Editing a nanobody against a Microbacterium DUF2087 protein

The target is a DUF2087 domain-containing protein from Microbacterium sp. GCS4, and the sequence used may be just one domain of it. The site combines loops near its N-terminus with neighbouring helical residues.

Target sequence: MIRGEDNPIDLSRWIDADGRITQYPRRAAARAALLQTIGEGLLQPGEHLTEPEVNSRLERHTDDIPTLRRYLIVHGVLSRDADGSAYWRT

Starting nanobody (VHH), 124 residues: QVQLQESGGGLVQAGGSLRLSCATSTHISRKYSLAWFRQAPGKEREFVAVLYLFLDRTDYANSVKNRFTISRDNAKNTVYLQMNSLKPEDTAVYYCAAEEGLTLTTNPNYYDNWGQGTQVTVSS

The predicted pose of the binder on its target:
């Protein structure tokens, strides 16, 4: 999905000046856009990370790492191995 | 409200290099996108390069990719456009612009803070 082309979602109400999430959007479209945007900045296509490496990058967006990581998986922004040993962009 | 001022434009021979600067009036939060646009006579303003601070990512128009580099010196509140291998087609007024809505777009209509522009002229 091309963000920002026709009618981009303004995500600024859920992000502070340091780029940290202040609240997750309640509407599914806004939440999906926020998570997709974070995923695009988190990993490059083809990059594979361990869970500690993912956690380290997630720190810039939240203190509640497990919640954001789970959202990214559940919403299909990131994928992981069955045993959780590696993460990558879906 | 951030204010932007461009400098560094001028006359340069084809194949040459030039670095544009855009001074910002305050420290720019990570919610900003900072971009360069250009406008040649009789043409619409077109996207050149963007720095998405939220993503720590850059993007470029196809016509300038691999020749131009956008960067930022956070300590100096300055955004740069390094322009290498310049062509006569790069002749334009270059504008610095900022957008704070996290729309992450290259559409100039979503940029609400603009500099006054600096002329770049590339002679053959």
């Amino acid at each position: 999905m091309i963000r920002g082309e026709d009618n981009p979602i303004d995500l600024s109400r859920w992000i502070d000046a340091d780029g940290r999430i202040t609240q997750y959007p309640r509407r599914a479209a806004a939440r999906a856009a926020l998570l997709q945007t974070i995923g695009e900045g988190l990993l490059q296509p083809g990059e594979h990370l361990t869970e500690p490496e993912v956690n380290s990058r997630l720190e810039r967006h939240t203190d509640d790492i497990p919640t954001l990581r789970r959202y990214l998986i559940v919403h299909g922004v990131l994928s992981r191995d069955a045993d959780g040993s590696a993460y990558w962009r879906t | 409200q951030v204010q932007l001022q461009e400098s560094g434009g001028g006359l340069v021979q084809a194949g040459g290099s030039l670095r544009l600067s855009c001074a910002t009036s305050t420290h720019i939060s990570r919610k900003y996108s900072l971009a360069w646009f250009r406008q040649a006579p009789g043409k619409e303003r077109e996207f050149v390069a963007v720095l998405y601070l939220f993503l720590d990512r850059t993007d470029y128009a196809n016509s300038v990719k691999n020749r131009f580099t956008i960067s930022r010196d956070n300590a100096k509140n300055t955004v740069y456009l390094q322009m290498n291998s310049l062509k006569p087609e790069d002749t334009a007024v270059y504008y610095c612009a900022a957008e704070e809505g996290l729309t992450l777009t290259t559409n100039p209509n979503y940029y609400d803070n603009w500099g006054q522009g600096t002329q770049v002229t590339v002679s053959s």

Numbering is sequential along each chain, without an antibody numbering scheme. Nothing here is measured in a lab: the structures are computed, and each effect is called from a prediction of the interface. Every variant is built on the running best and compared with it. The starting design has no dependable modelled position on the target, so its contacts are unknown.

The first variant makes F54Y, L55D and R57G in the binder's CDR2, where the old residues have no known partners. Predicted effect on affinity: detrimental. The variant cannot be placed reliably either, so contacts offer no explanation, and the edits are dropped.

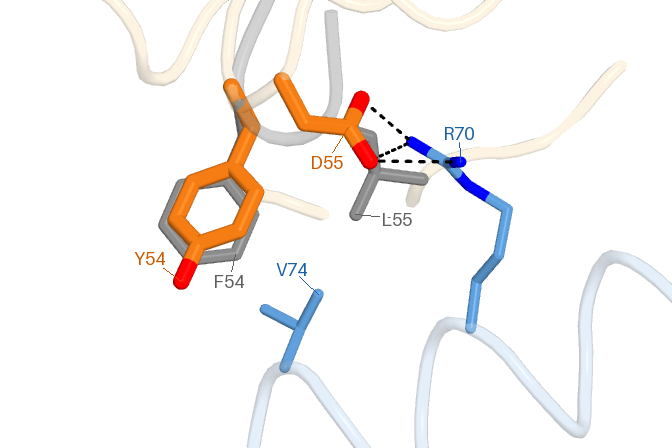
F54Y and L55D with target R70 and V74, the old binder overlaid on the new pose; in close-ups, old side chains are gray, new ones orange and target residues blue. These views use one predicted model apiece and draw its polar contacts as dashes; the description keeps to bonds found in a majority of the models.

The next variant pairs L55F in CDR2 with L102F in CDR3, exchanging two leucines of unknown contacts for aromatic rings. Were the binder to take on these edits, the predicted result would be a loss of binding. The added hydrophobic bulk brings no settled pose, and both leucines stay.

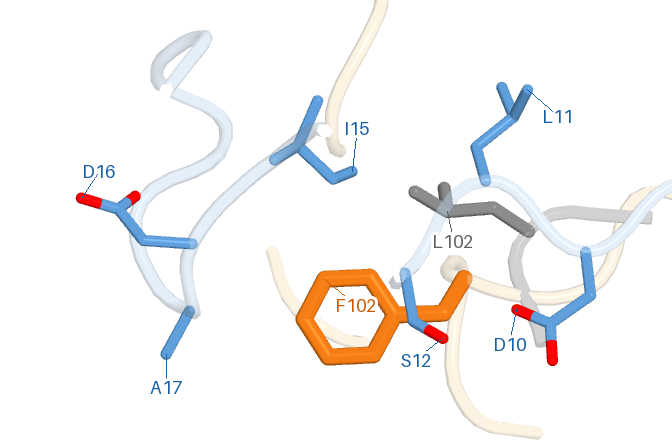
L102F with target D10, L11, S12, I15, D16 and A17.

D56G removes an acidic side chain from CDR2, while L102Y puts a phenolic ring in CDR3. Neither old residue has an assigned partner. This variant is predicted to bind less strongly. Its position is uncertain, leaving the cause open, and it is discarded.

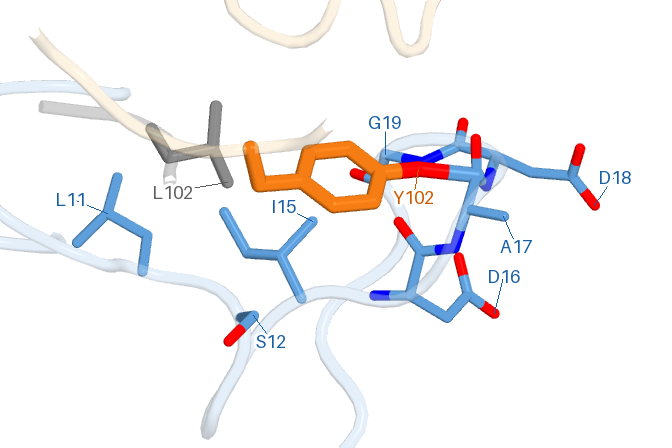
L102Y with target L11, S12 and I15 through G19.

L55K, R57H and L102F move a positive charge along CDR2 and enlarge a CDR3 side chain, again at positions without known contacts. The variant is predicted to bind the target less strongly than the running best. There is no trustworthy interface to interpret, and none of the edits is kept.

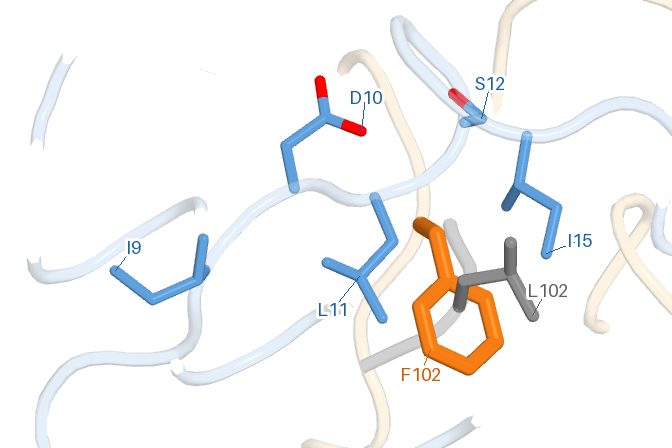
L102F with target I9 through S12 and I15.

F54E and L104R put charges in place of hydrophobic side chains, and T105I replaces a hydroxyl with hydrocarbon. What the old residues touch is unknown. The computed effect on binding, judged against the running best, is a reduction. Burying new charges could be costly, but no reliable pose exists to check this, and the variant is set aside.

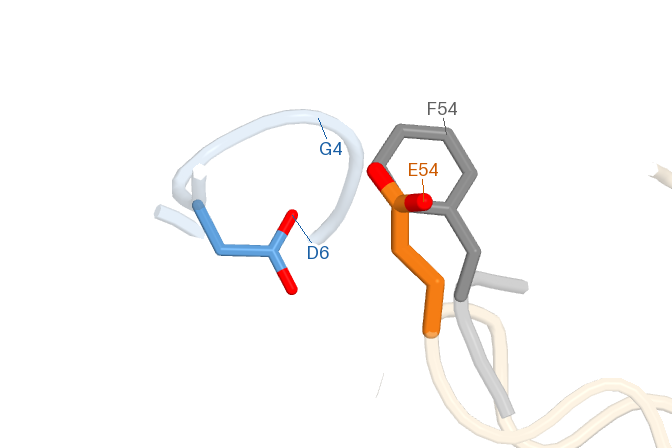
F54E with target G4 and D6, the old binder overlaid on the new pose.

D56E lengthens the CDR2 acid and T105A trims a CDR3 threonine, neither with an established contact. The pair is expected to be a setback for binding. The model again fails to place the nanobody with confidence, and the starting design remains the running best.

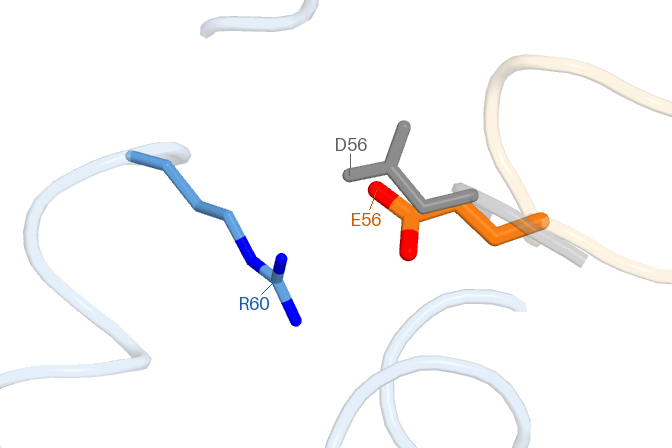
D56E with target R60.

L55T and R57Q put small or neutral polar side chains at two CDR2 positions whose partners are unknown. Predicted effect on affinity: beneficial. A credible pose now appears, with binder T55 resting against target T37 and G41, and binder Q57 against target E40 and G41. Modest, uncharged side chains may fit well over this helical surface, where glycine lets a partner come close, though the two edits cannot be separated. Both are carried forward in the new running best.

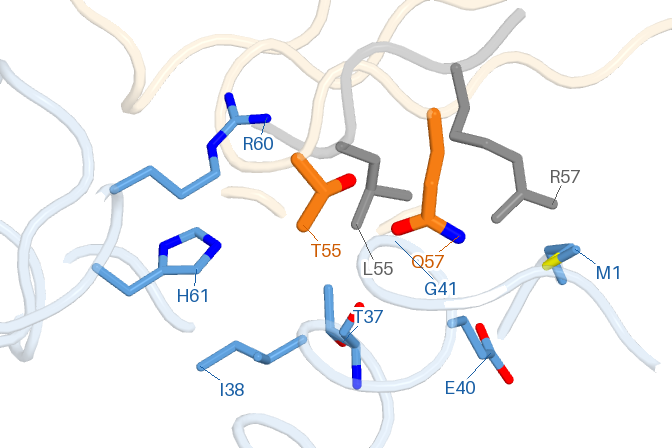
L55T and R57Q with target T37, I38, E40, G41, R60 and H61.

The next edits are F54V, D56N and L102I. Binder F54 lies against target I15, G19, L34, T37, I38 and H61, and its backbone hydrogen-bonds to R60. Binder D56 forms a salt bridge with that same arginine, while L102 only grazes target I9, L11 and I15. With these edits, the binder would be expected to suffer a large loss of binding. The pose is no longer dependable. Valine probably cannot fill the ring's space, and asparagine lacks the charge for a salt bridge, but either could be responsible, as could I102. All are dropped.

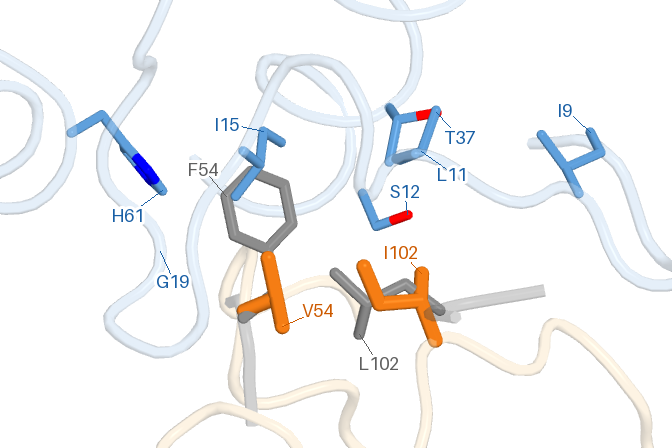
F54V and L102I with target I9, L11, I15, G19, T37 and H61.

T55L restores the original leucine, and T105S removes a methyl group in CDR3. Binder T55 sits against target T37 and G41, and T105 brushes target E5 and P8. This variant is expected to bind much less strongly. With no reliable pose, it is unclear which edit is at fault, and the running best is unchanged.

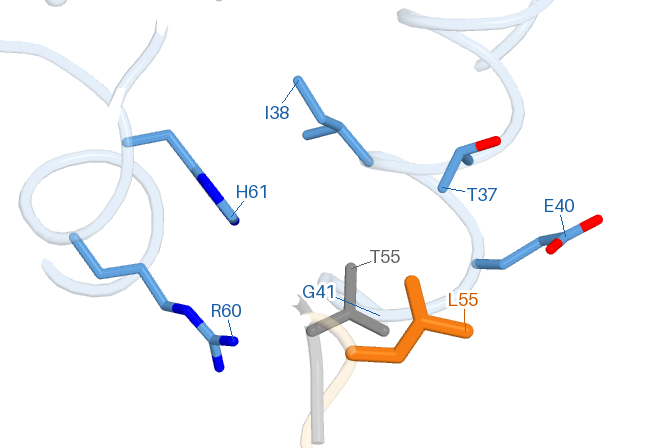
T55L with target T37, I38, E40, G41, R60 and H61.

T55L and T105S are now combined with Y110F in CDR3. Binder T55 and T105 have the contacts just described, while Y110 lies against target P8 and hydrogen-bonds to the backbone of D6. The variant is predicted to bind far more strongly than the running best, and all three edits are carried forward. Binder L55 now contacts target I15, S105 hydrogen-bonds to the backbone of target G4 and touches P8, and F110 keeps its ring on P8 without the bond to D6. In CDR1, R30 gains a salt bridge with target D18 and trades its backbone-to-backbone bond with A17 for a side-chain bond to that backbone, while binder S29 loses contact with A17.

Only Y110F distinguishes this variant from the previous one, so it makes the difference in this background, although it may depend on the other two edits. Losing the hydroxyl perhaps lets CDR3 settle differently along the target's N-terminal loop. The gain comes despite a lost hydrogen bond.

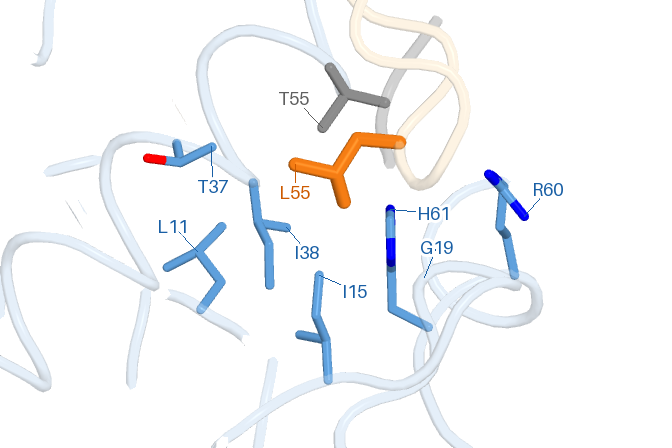
T55L with target L11, I15, G19, T37, I38, R60 and H61.

Y52M in CDR2 is tried with L104I in CDR3. Binder Y52 makes only glancing contact with target R3. L104 pairs its backbone with that of target I9 and nestles against I9, L11 and T37. The computed effect on binding is a large reduction, and the edits are not kept. No firm pose survives. Isoleucine branches closer to the backbone than leucine and may fit this hydrophobic patch poorly, though Y52M could also contribute.

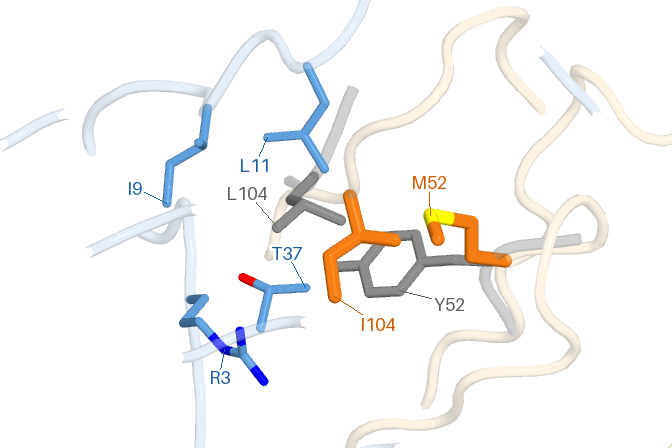
L104I and Y52M with target R3, I9, L11 and T37, the variant overlaid on the earlier pose.

D59L takes a charge out of CDR2 and L102D adds one to CDR3. Binder D59 touches target M1. In the running best, L102 forms a backbone-to-backbone hydrogen bond with target L11 and lies against S12, D16 and A17. The pair is predicted to be a major setback for binding, and is dropped. The placement becomes unreliable. An aspartate at 102 would give up hydrophobic surface and approach target D16, which may repel it.

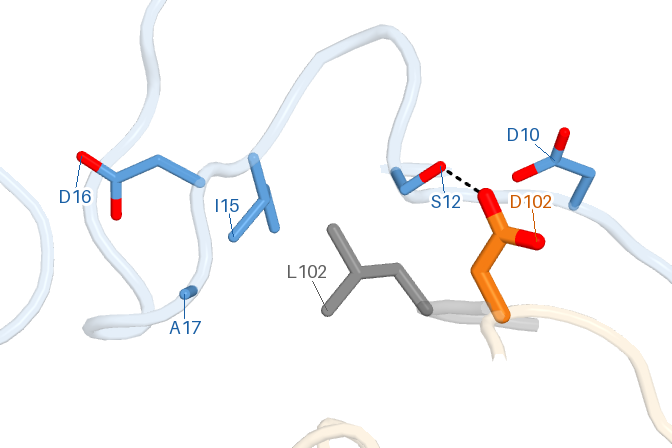
L102D with target D10, S12, I15, D16 and A17.

L104Y and N107M both alter CDR3. Binder L104 occupies the patch formed by target I9, L11 and T37, and N107 hydrogen-bonds to the backbone of target D6. Predicted effect on affinity: strongly detrimental. The model loses confidence in the pose, and neither edit stays. Tyrosine may be too bulky for the patch, and methionine cannot reproduce an amide's hydrogen bonding.

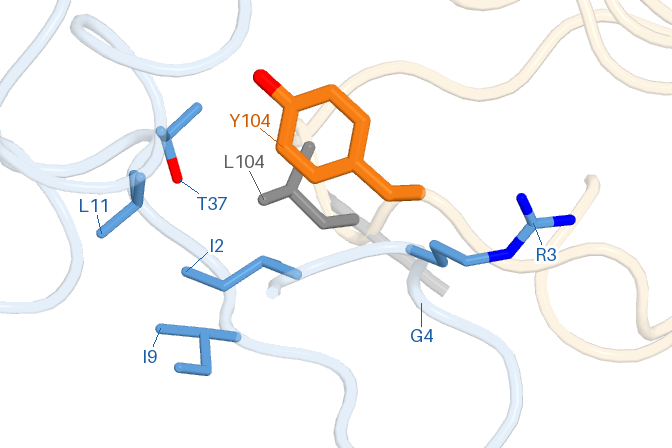
L104Y with target I2, R3, G4, I9, L11 and T37.

D56Q and T106D move a negative charge from CDR2 to CDR3. Binder D56 lies against target R60 in a salt bridge, and the backbone of T106 bonds to that of target G4. Were the binder to adopt the pair, the expected result would be a large loss of binding. The variant has no credible pose and is discarded. Glutamine gives up the ion pair, and the new aspartate may be unwelcome near target E5 and D6. Charge alone may not be enough at 56, since the earlier variant with glutamate also lost ground, albeit with a second edit and in another background.

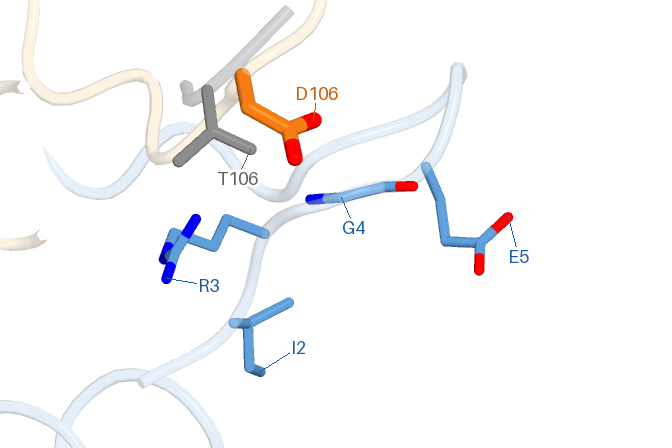
T106D with target I2, R3, G4 and E5.

R30H and K31Y change CDR1, together with L104S in CDR3. Binder R30 bonds to the backbone of target A17 and forms a salt bridge with D18, though it is also near the like-charged R60. K31 skims target A17, and L104 contacts target I9, L11 and T37. This variant is predicted to bind far less strongly, and it is not retained. Its pose is uncertain. Histidine is shorter than arginine and mostly neutral, so it would likely lose the bridge, while serine would leave the hydrophobic patch largely uncovered.

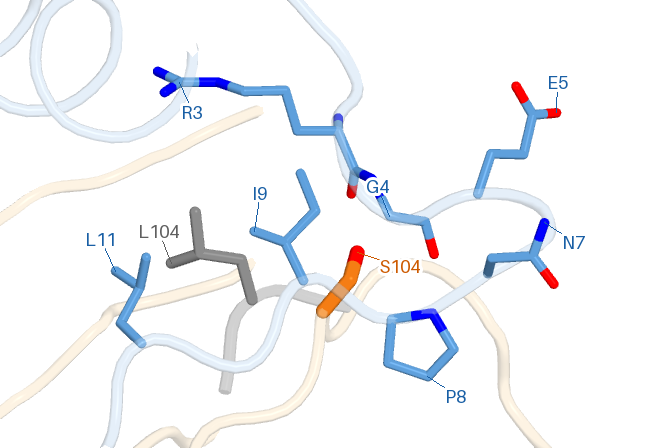
L104S with target R3, G4, P8, I9 and L11, the variant overlaid on the earlier pose.

L53I in CDR2 is paired with L102D. Binder L53 just reaches target R60, while L102 lies against target S12, D16 and A17. The variant is modelled as binding much less strongly than the running best, which stands. Again it cannot be placed with confidence. Both variants containing L102D fare badly, consistent with an acid being unsuitable near target D16, although neither tests it alone.

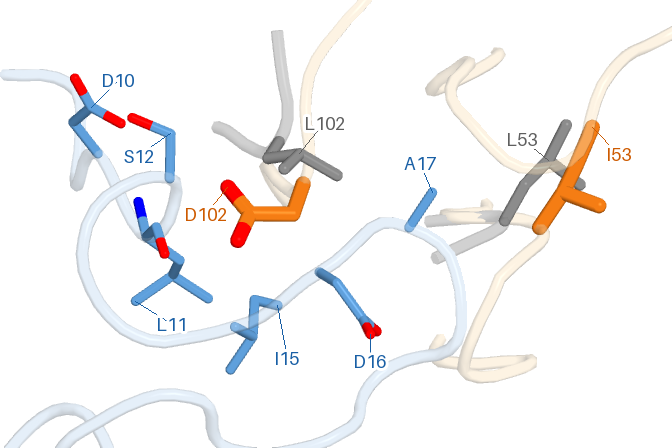
L102D and L53I with target D10, L11, S12, I15, D16 and A17, the variant overlaid on the earlier pose.

Y52R, L55Y and D59E all fall in CDR2. Binder Y52 grazes target R3, L55 rests on target I15, and D59 touches target M1. The predicted effect on binding is a steep reduction, so the edits are dropped. No dependable pose remains. Arginine at 52 might be repelled by target R3, and tyrosine may crowd the space beside I15.

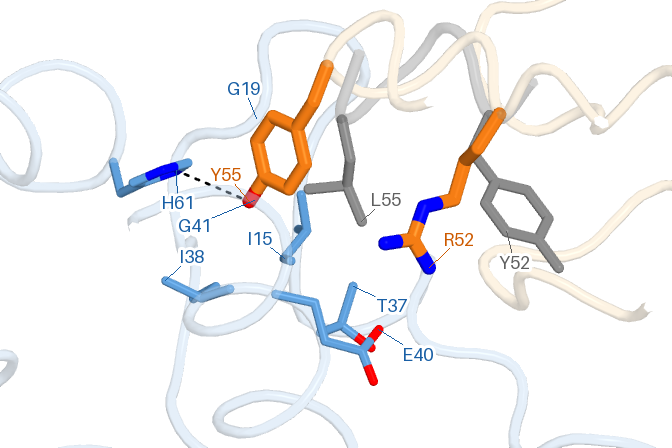
L55Y and Y52R with target I15, G19, T37, I38, E40, G41 and H61.

Y52V, F54Y and F110L alter three aromatic residues. Binder Y52 lightly contacts target R3. F54 now lies against target I15 and A17, with its backbone bonded to the G19 backbone and to R60, and F110 covers target P8. The combination is expected to be a severe setback for binding, and is not kept. The pose becomes doubtful. A hydroxyl at 54 may find no partner in snug surroundings, and leucine at 110 lacks the flat face that suits a proline ring.

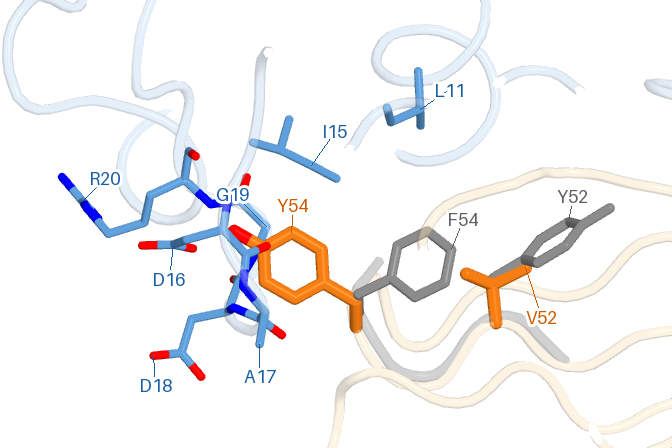
F54Y and Y52V with target L11 and I15 through R20, the variant overlaid on the earlier pose.

Y52F removes a hydroxyl, while L55F and L102Y replace leucines with rings. Binder Y52 brushes target R3, L55 contacts target I15, and L102 runs alongside target L11, S12, D16 and A17. Predicted effect on affinity: strongly detrimental. This variant also lacks a reliable pose and is dropped. Every variant with a ring at 55 or 102 has lost ground, which suggests limited room, though other edits were always present.

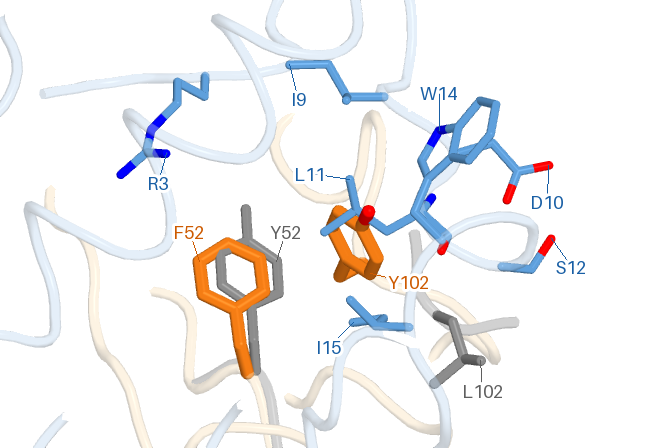
L102Y and Y52F with target R3, I9 through S12, W14 and I15, the variant overlaid on the earlier pose.

The overall best is the design produced by T55L, T105S and Y110F. Because position 55 returns to leucine, it differs from the start only by R57Q, T105S and Y110F. It is predicted to bind far better than the starting design, with a moderately confident interface.

Final sequence: QVQLQESGGGLVQAGGSLRLSCATSTHISRKYSLAWFRQAPGKEREFVAVLYLFLDQTDYANSVKNRFTISRDNAKNTVYLQMNSLKPEDTAVYYCAAEEGLTLSTNPNFYDNWGQGTQVTVSS

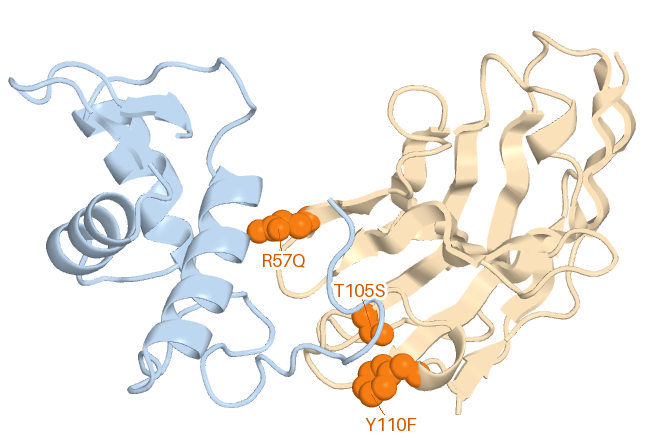
The whole final complex, with the target pale blue, the binder pale orange and the side chains that differ from the start as orange spheres.

The predictions favor a CDR3 that follows the target's N-terminal loop through backbone hydrogen bonds, from binder L102 to target L11, L104 to I9, and T106 to G4. Leucine is the preferred side chain at 102 and 104, the latter covering target I9, L11 and T37. Small polar residues, S105 and N107, reach the target backbone at G4 and D6, and T103 lies against target P8 and D10. At 110, phenylalanine against P8 is favored over tyrosine, the only preference isolated by a single-edit comparison.

In CDR2, the predictions favor phenylalanine at 54 against target I15 and A17, leucine at 55 against I15 when F110 is present, and aspartate at 56 opposite target R60. A neutral glutamine at 57 bonds to the target's T37 backbone beside G41. In CDR1, arginine at 30 supplies the partner for target D18.

The predictions disfavor acids at 102 and 106 near the target's acidic loop, rings at 55, 102 and 104, replacing F54 or the lightly engaged Y52, and giving up either salt bridge. These cautions come from combined edits without reliable poses, so each is an inference, but even conservative swaps appear among the large predicted losses.